Side-chain changes in a nanobody against ribonuclease VapC

The target is ribonuclease VapC from Prosthecobacter: MVLADTNVWVDFLKGKNSDQRLGQMLWAGEIVTHWIVIGELAVGGLANRGQFLSDLRELERVEAATERESLVLIENRKLYGRGIRWNDVQLLASCLIHHVPLWTHDRRLHDAAMELGCAWQG

The starting binder is a nanobody, numbered sequentially along its chain: QVQLVESGGGLVQAGGSLRLSCVVSGSTLSNYMLGWYRQAPGKQRELVAAILMSGNTYYVDSVKGRFTISKDNAKKTVYLQMNSLKPEDTADYFCNLKELRNPSDEVWGQGTQVTVSS

Here is the predicted structure of the unmutated complex.
């Protein structure tokens, strides 16, 4: 089971060849979601919006880390000043707590996930 | 009970085209992901193309640009348009459906044979 970051979904929705792995993994039931990823996609410009958001709600979810857990992670792992955003930290914290690999196309977030031991490497 | 019936297979010359159809009975398409698998003699069944509930598609590399999956919700039918067919496309083709939430609960059709002669 892998948590796909918002930018993985965006690249998939754009139909690029490099993004077909998400489709394959959705078909195989290997993708989980997170309320933050759902929210970030929901505020974007979506084609076929109703059906797409319905699909996202049917996915298995990683339980979200608390505010406290996320803030503790920032301090303990020195995740500040690196271009990593608050929403990204919440994904990292959730993935660490629940032992779920994080898939992202953002190099900085991927490097942080590698350092923390939760990066999806496939 | 959801049931799938494929049709449209047959014998075709290399470079030719076929259109496979899969009629779904016992439900609407709106709750399902739909896909086409193929199995050549002596090989494992492989996923060829899929269409998600959102309409997003994916294809195995060997058929990209040649095959197109589509659906018609009103007719409860999923299609596979196969163009520029090659002998290596020879296989039994199977329609498959499942829900995103329960991907292990698959429904299969009985298959339709495609033979591509050189």

Every structure and every effect on binding described here is computed, not measured.

The first step changes the binder's tyrosine 58 to lysine, in CDR2. Of the two, the starting design is predicted to be by far the better binder, and it remains the baseline. Tyr58 lies against the target's Gln20, Gly23, Gln24 and Trp27, while the variant cannot be placed with confidence. A thin, charged chain probably cannot replace a broad ring on this surface.

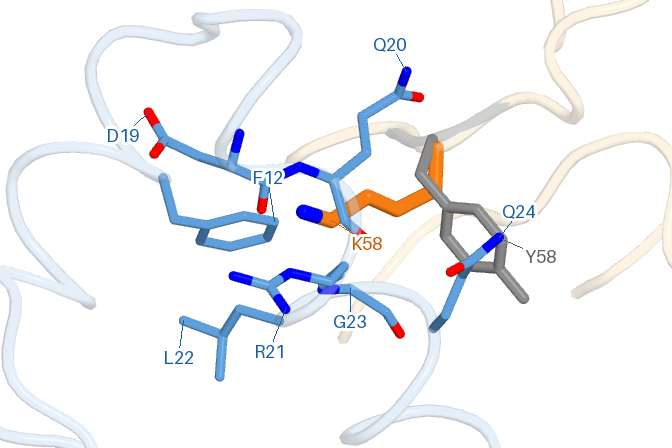
Tyrosine 58 to lysine, laid onto the earlier pose near target Gln20, Gly23 and Gln24, with the old side chain gray, the new one orange and target residues blue. The close-ups each come from a single predicted structure, whose polar contacts are dashed; a bond that most other predictions lack is treated as absent in the text.

Changing proline 103 to leucine, in CDR3, produces looser predicted binding than the baseline and is dropped. Pro103 rests against the target's Ala28 and Gly29. The variant has no reliable pose, so the contacts leave the loss unexplained.

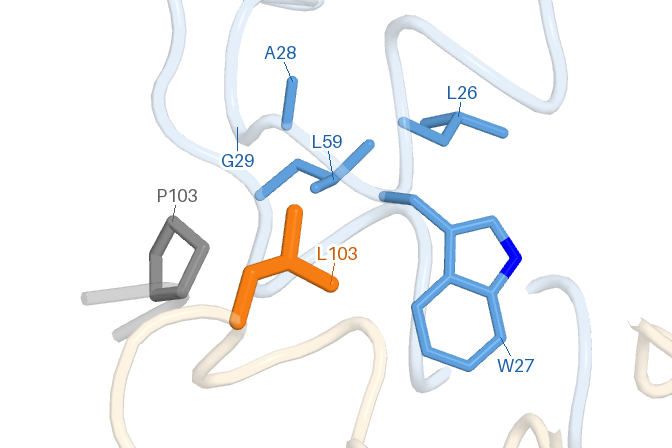
Proline 103 to leucine, with target Trp27, Ala28 and Gly29.

The variant with asparagine 56 changed to tyrosine, in CDR2, is expected to bind about as tightly as the baseline, which stands. The ring keeps the contact with target Phe12 and also reaches Gly23. However, the binder's Tyr58 loses Gly23, and its Ser54 loses backbone hydrogen bonds to target Asn48 and Asp55. Gains and losses may cancel.

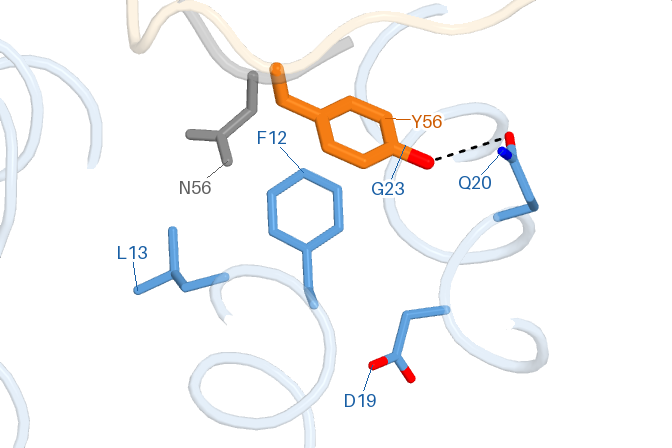
Asparagine 56 to tyrosine, with target Phe12 and Gly23.

Changing the binder's serine 54 to asparagine, also in CDR2, makes it less sticky in the prediction and is not kept. Ser54 sits against target Phe52 and bonds through its backbone to Asn48 and Asp55. No dependable pose emerges for the variant, but a larger side chain could crowd such a close approach.

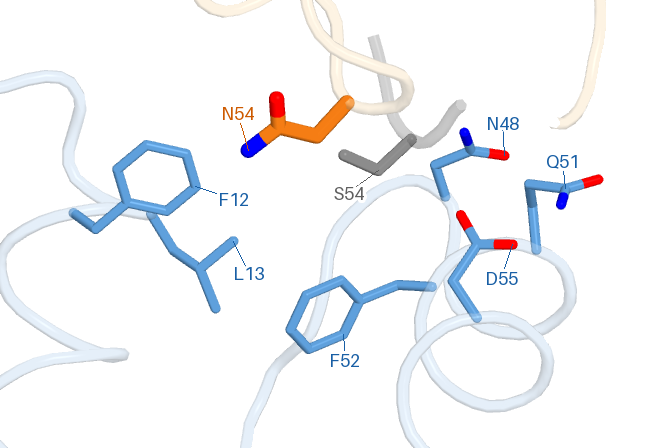
Binder serine 54 to asparagine, with target Asn48, Phe52 and Asp55.

Next comes the binder's serine 54 to alanine. The variant is the better predicted binder and becomes the baseline. Ala54 keeps the contact with target Phe52 and the backbone bond to Asp55, though not the bond to Asn48. Among other shifts, the binder's Leu52 gains target Gly23 and Trp27, and its Met53 trades Gln51 for Trp9. Taken with asparagine, this suggests that a small, nonpolar side chain suits the spot beside the phenylalanine ring.

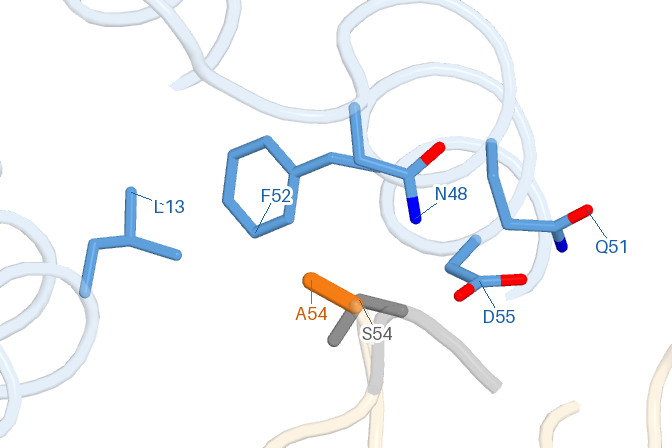
Binder serine 54 to alanine, with target Asn48, Phe52 and Asp55.

Changing glycine 35 to arginine, in CDR1, gives much looser computed binding, and the baseline holds. Gly35 only grazes target Trp27, but the binder's Met33, Tyr37, Leu47, Ala50, Asn96 and Lys98 gather around that ring. The variant's pose is uncertain; a long, charged side chain likely takes up room the tryptophan needs.

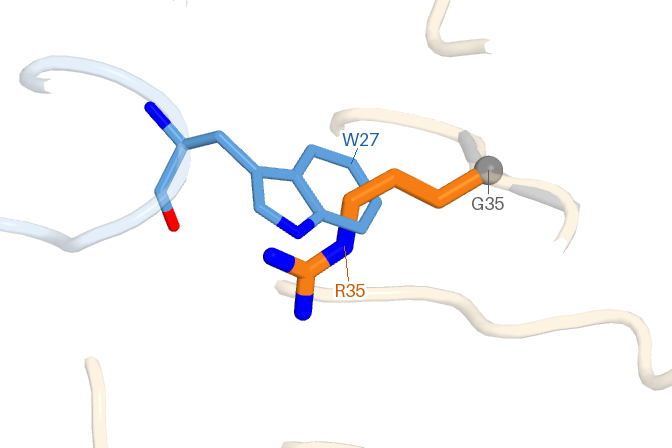
Glycine 35 to arginine, laid onto the earlier pose beside target Trp27.

With methionine 53 changed to leucine, in CDR2, the binder is predicted to hold the target more tightly, and this is the new baseline. Met53 touches the target's Trp9, Leu26, Phe52, Asp55, Leu56 and Leu59, a largely hydrophobic patch. Leu53 gives up Phe52 and Leu56 and keeps the rest. The gain may come from a branched, less flexible side chain that loses less freedom on binding.

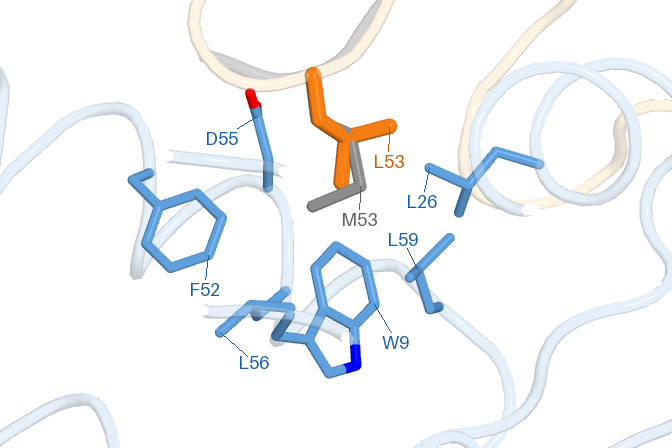
Methionine 53 to leucine, with target Trp9, Leu26, Phe52, Asp55, Leu56 and Leu59.

Changing the neighboring leucine 52 to lysine leaves the modelled binder far less sticky, so leucine stays. Leu52 lies against the target's Phe12, Gly23 and Trp27, all in helices. Lys52 retains Gly23 and Trp27 and hydrogen-bonds to the Gly23 backbone, but leaves Phe12. The binder's Asn56 and Tyr58 also lose hydrogen bonds, to target Phe12 and Gln24 respectively. The new bond probably cannot pay for putting a charge into a nonpolar site.

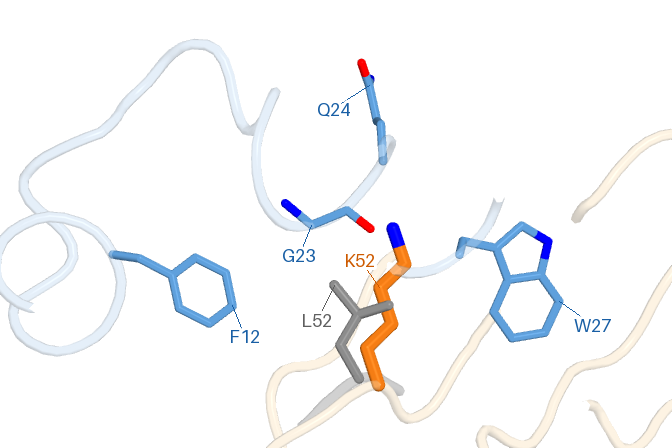
Leucine 52 to lysine, with target Phe12, Gly23 and Trp27.

The next step changes leucine 52 to phenylalanine. The baseline is by a wide margin the better predicted binder and is retained. The ring touches the same target residues as leucine, but the binder's Leu53 loses Trp9 and Leu26, and new contacts from CDR1 and CDR3 do not compensate. Hydrophobic character alone seems insufficient: the bulkier ring may push its neighbor out of place.

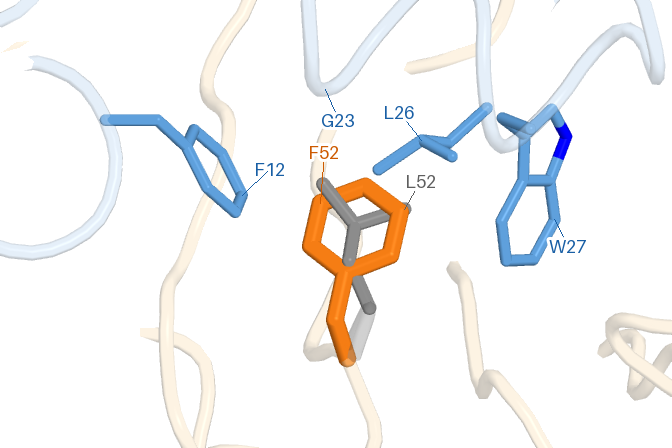
Leucine 52 to phenylalanine, with target Phe12, Gly23, Leu26 and Trp27.

Changing serine 30 to threonine, in CDR1, produces equivalent predicted binding and is not adopted. Neither residue makes lasting contact with the target, so the extra methyl group has little to act on.

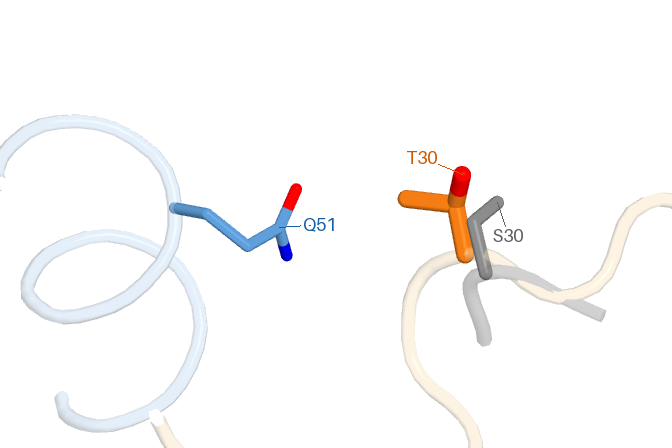
Serine 30 to threonine, with target Gln51.

One step now combines leucine 52 to tyrosine, leucine 53 to glycine and threonine 57 to aspartate, all in CDR2. The variant is expected to bind far less tightly, and the baseline stays. Tyr52 keeps leucine's partners and adds target Gln24. Gly53 abandons Trp9, Leu26 and Leu59 and merely brushes Asp55, while Asp57, like threonine, hardly reaches Gln20. The binder's Asn31 gains hydrogen bonds to target Ser54 and Asp55, but its Asn56 loses Phe12. Both the ring at 52 and the emptied space at 53 are plausible causes, and they cannot be separated here.

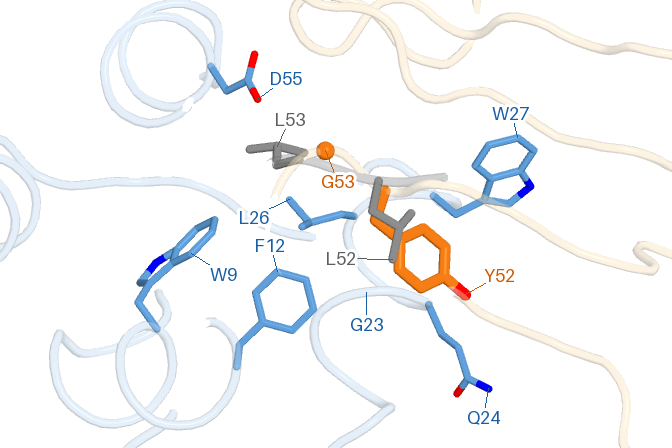
Leucine 52 to tyrosine and leucine 53 to glycine, with target Trp9, Phe12, Gly23, Gln24, Leu26, Trp27 and Asp55.

Changing asparagine 56 to valine, threonine 57 to proline and leucine 100 to isoleucine together makes the binder stickier in the prediction, and all three enter the baseline. Val56 stays against target Phe12 without asparagine's hydrogen bond to its backbone, and Pro57 has no stable contact. In CDR3, Leu100 by now touches only target Asp55, whereas Ile100 also reaches Glu58 and Leu59. The binder's Ala54 regains its backbone bond to Asn48, while Leu53 loses Leu26. Better nonpolar packing or a stiffer CDR2 could each help, but no single change can take the credit.

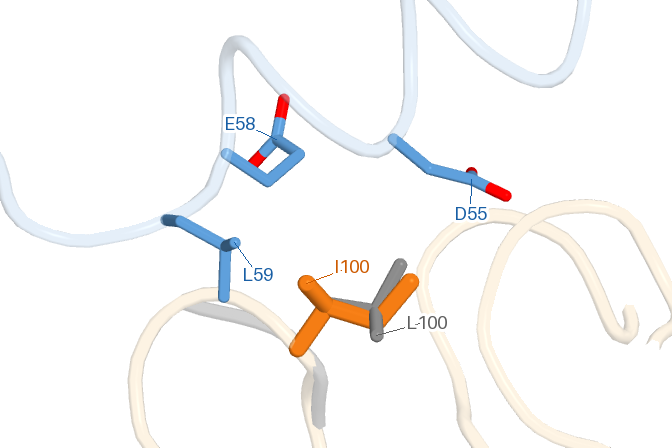
Leucine 100 to isoleucine, with target Asp55, Glu58 and Leu59.

Proline 103 to alanine follows. Neither variant nor baseline is the better predicted binder, so proline remains. Pro103 rests on Gly29 in a target loop, while Ala103 only skims Trp27, Ala28 and Gly29. This peripheral contact appears to contribute little.

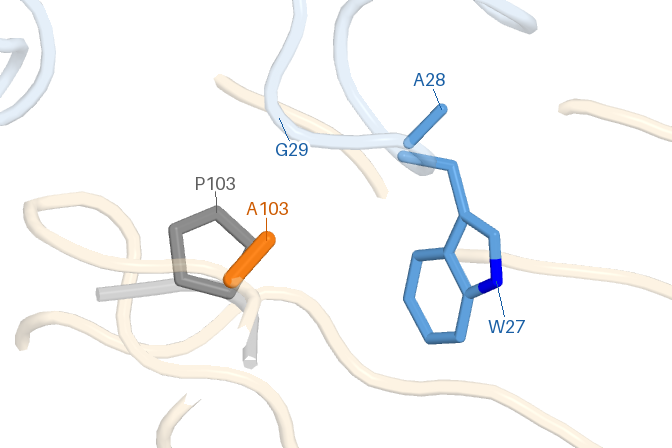
Proline 103 to alanine, with target Trp27, Ala28 and Gly29.

Changing leucine 52 to glutamate yields much looser computed binding and is discarded. Glu52 still touches target Phe12 and Gly23 but loses Trp27, and the binder's Ala54 loses its backbone bonds to Asn48 and Asp55. As with lysine, the likely cost is placing a charge between aromatic rings, whatever its sign.

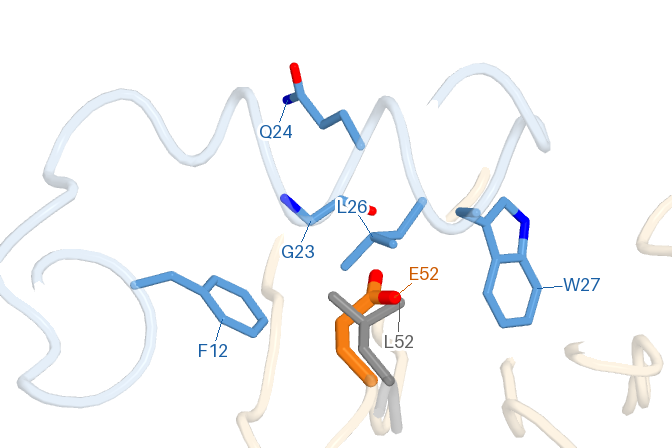
Leucine 52 to glutamate, with target Phe12, Gly23 and Trp27.

A variant combining leucine 52 to aspartate, leucine 53 to tyrosine and proline 57 to tyrosine is predicted to bind far less tightly than the baseline, which carries on. The two leucines cover the target's Phe12, Gly23, Trp27, Trp9, Asp55 and Leu59, while Pro57 has no regular partner. The variant has no trustworthy pose. A charge at 52 is suspect given the earlier steps, though either tyrosine could contribute.

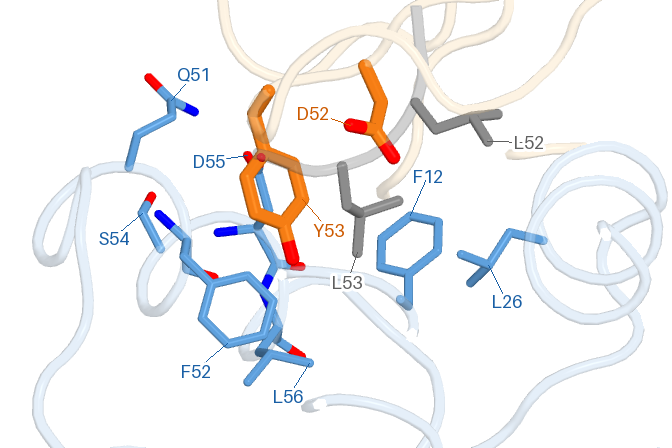
Leucine 52 to aspartate and leucine 53 to tyrosine, laid onto the earlier pose with target Phe12, Leu26, Phe52 and Asp55.

Changing proline 103 to isoleucine leaves the modelled binder no more or less sticky, and the baseline is unchanged. Ile103 touches target Gly29 just as proline does. Since both alanine and isoleucine are tolerated, size alone does not explain the loss with leucine, which was tried on an earlier baseline.

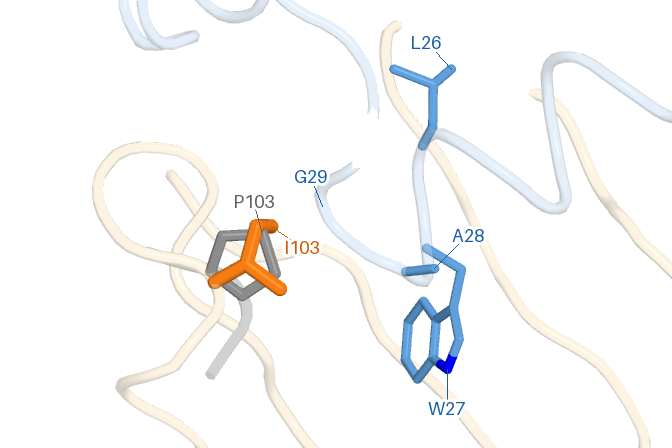
Proline 103 to isoleucine, with target Ala28 and Gly29.

The next change is tyrosine 32 to lysine, in CDR1. The variant is the better predicted binder and takes over as the baseline. Neither residue touches the target consistently. However, the adjacent Asn31 gains hydrogen bonds to the target's Ser54 and Asp55, and the binder's Leu53 recovers Leu26. The effect is probably indirect, perhaps through the way CDR1 sits.

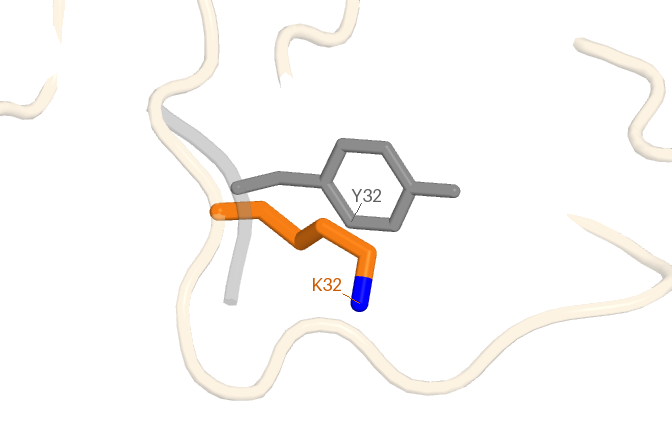
Tyrosine 32 to lysine, with no target residue close enough to be drawn.

Changing glutamate 99 to isoleucine, in CDR3, gives equivalent predicted binding and is not carried forward. Neither side chain engages the target steadily, which may be why even removing a charge matters little.

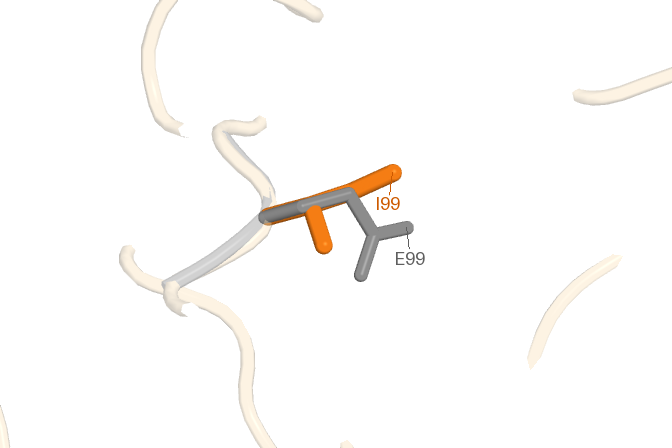
Glutamate 99 to isoleucine, with no target residue close enough to be drawn.

The best design overall carries tyrosine 32 to lysine, methionine 53 to leucine, serine 54 to alanine, asparagine 56 to valine, threonine 57 to proline and leucine 100 to isoleucine. It is predicted to bind far better than the start, with a confidently modelled interface.

Its sequence is: QVQLVESGGGLVQAGGSLRLSCVVSGSTLSNKMLGWYRQAPGKQRELVAAILLAGVPYYVDSVKGRFTISKDNAKKTVYLQMNSLKPEDTADYFCNLKEIRNPSDEVWGQGTQVTVSS

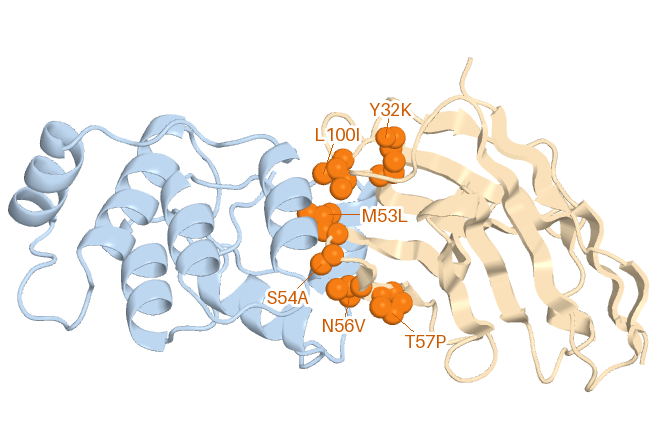
The whole final complex, with the target pale blue, the binder pale orange and the side chains that differ from the start as orange spheres.

The predictions favor a binder that encloses the target's Trp27 and covers the hydrophobic helical surface beside it. The binder's Met33, Tyr37, Leu47, Ala50, Asn96 and Lys98 surround the tryptophan, with Tyr37 and Lys98 also hydrogen-bonding to it, and Gly35 apparently leaves it room. CDR2 does best with leucine at 52 against target Phe12, Gly23 and Trp27, leucine at 53 against Trp9, Leu26 and Leu59, alanine at 54 against Phe52, and tyrosine at 58 along Gln20 and Gln24. Val56, Pro57 and Ile100 are favored as a set.

Polar contacts complete the modelled interface. The binder's Asn31 bonds to target Ser54 and Asp55, apparently helped by lysine at 32, the backbone of its Ala54 bonds to Asn48 and Asp55, and its Arg101 forms a salt bridge with Glu58. Binder positions 30 and 99 tolerate the changes tried, and 103 accepts alanine or isoleucine, though leucine fares worse. Above all, the predictions argue against a charge or an aromatic ring at 52, a larger polar residue at 54, arginine at 35 and lysine in place of the ring at 58.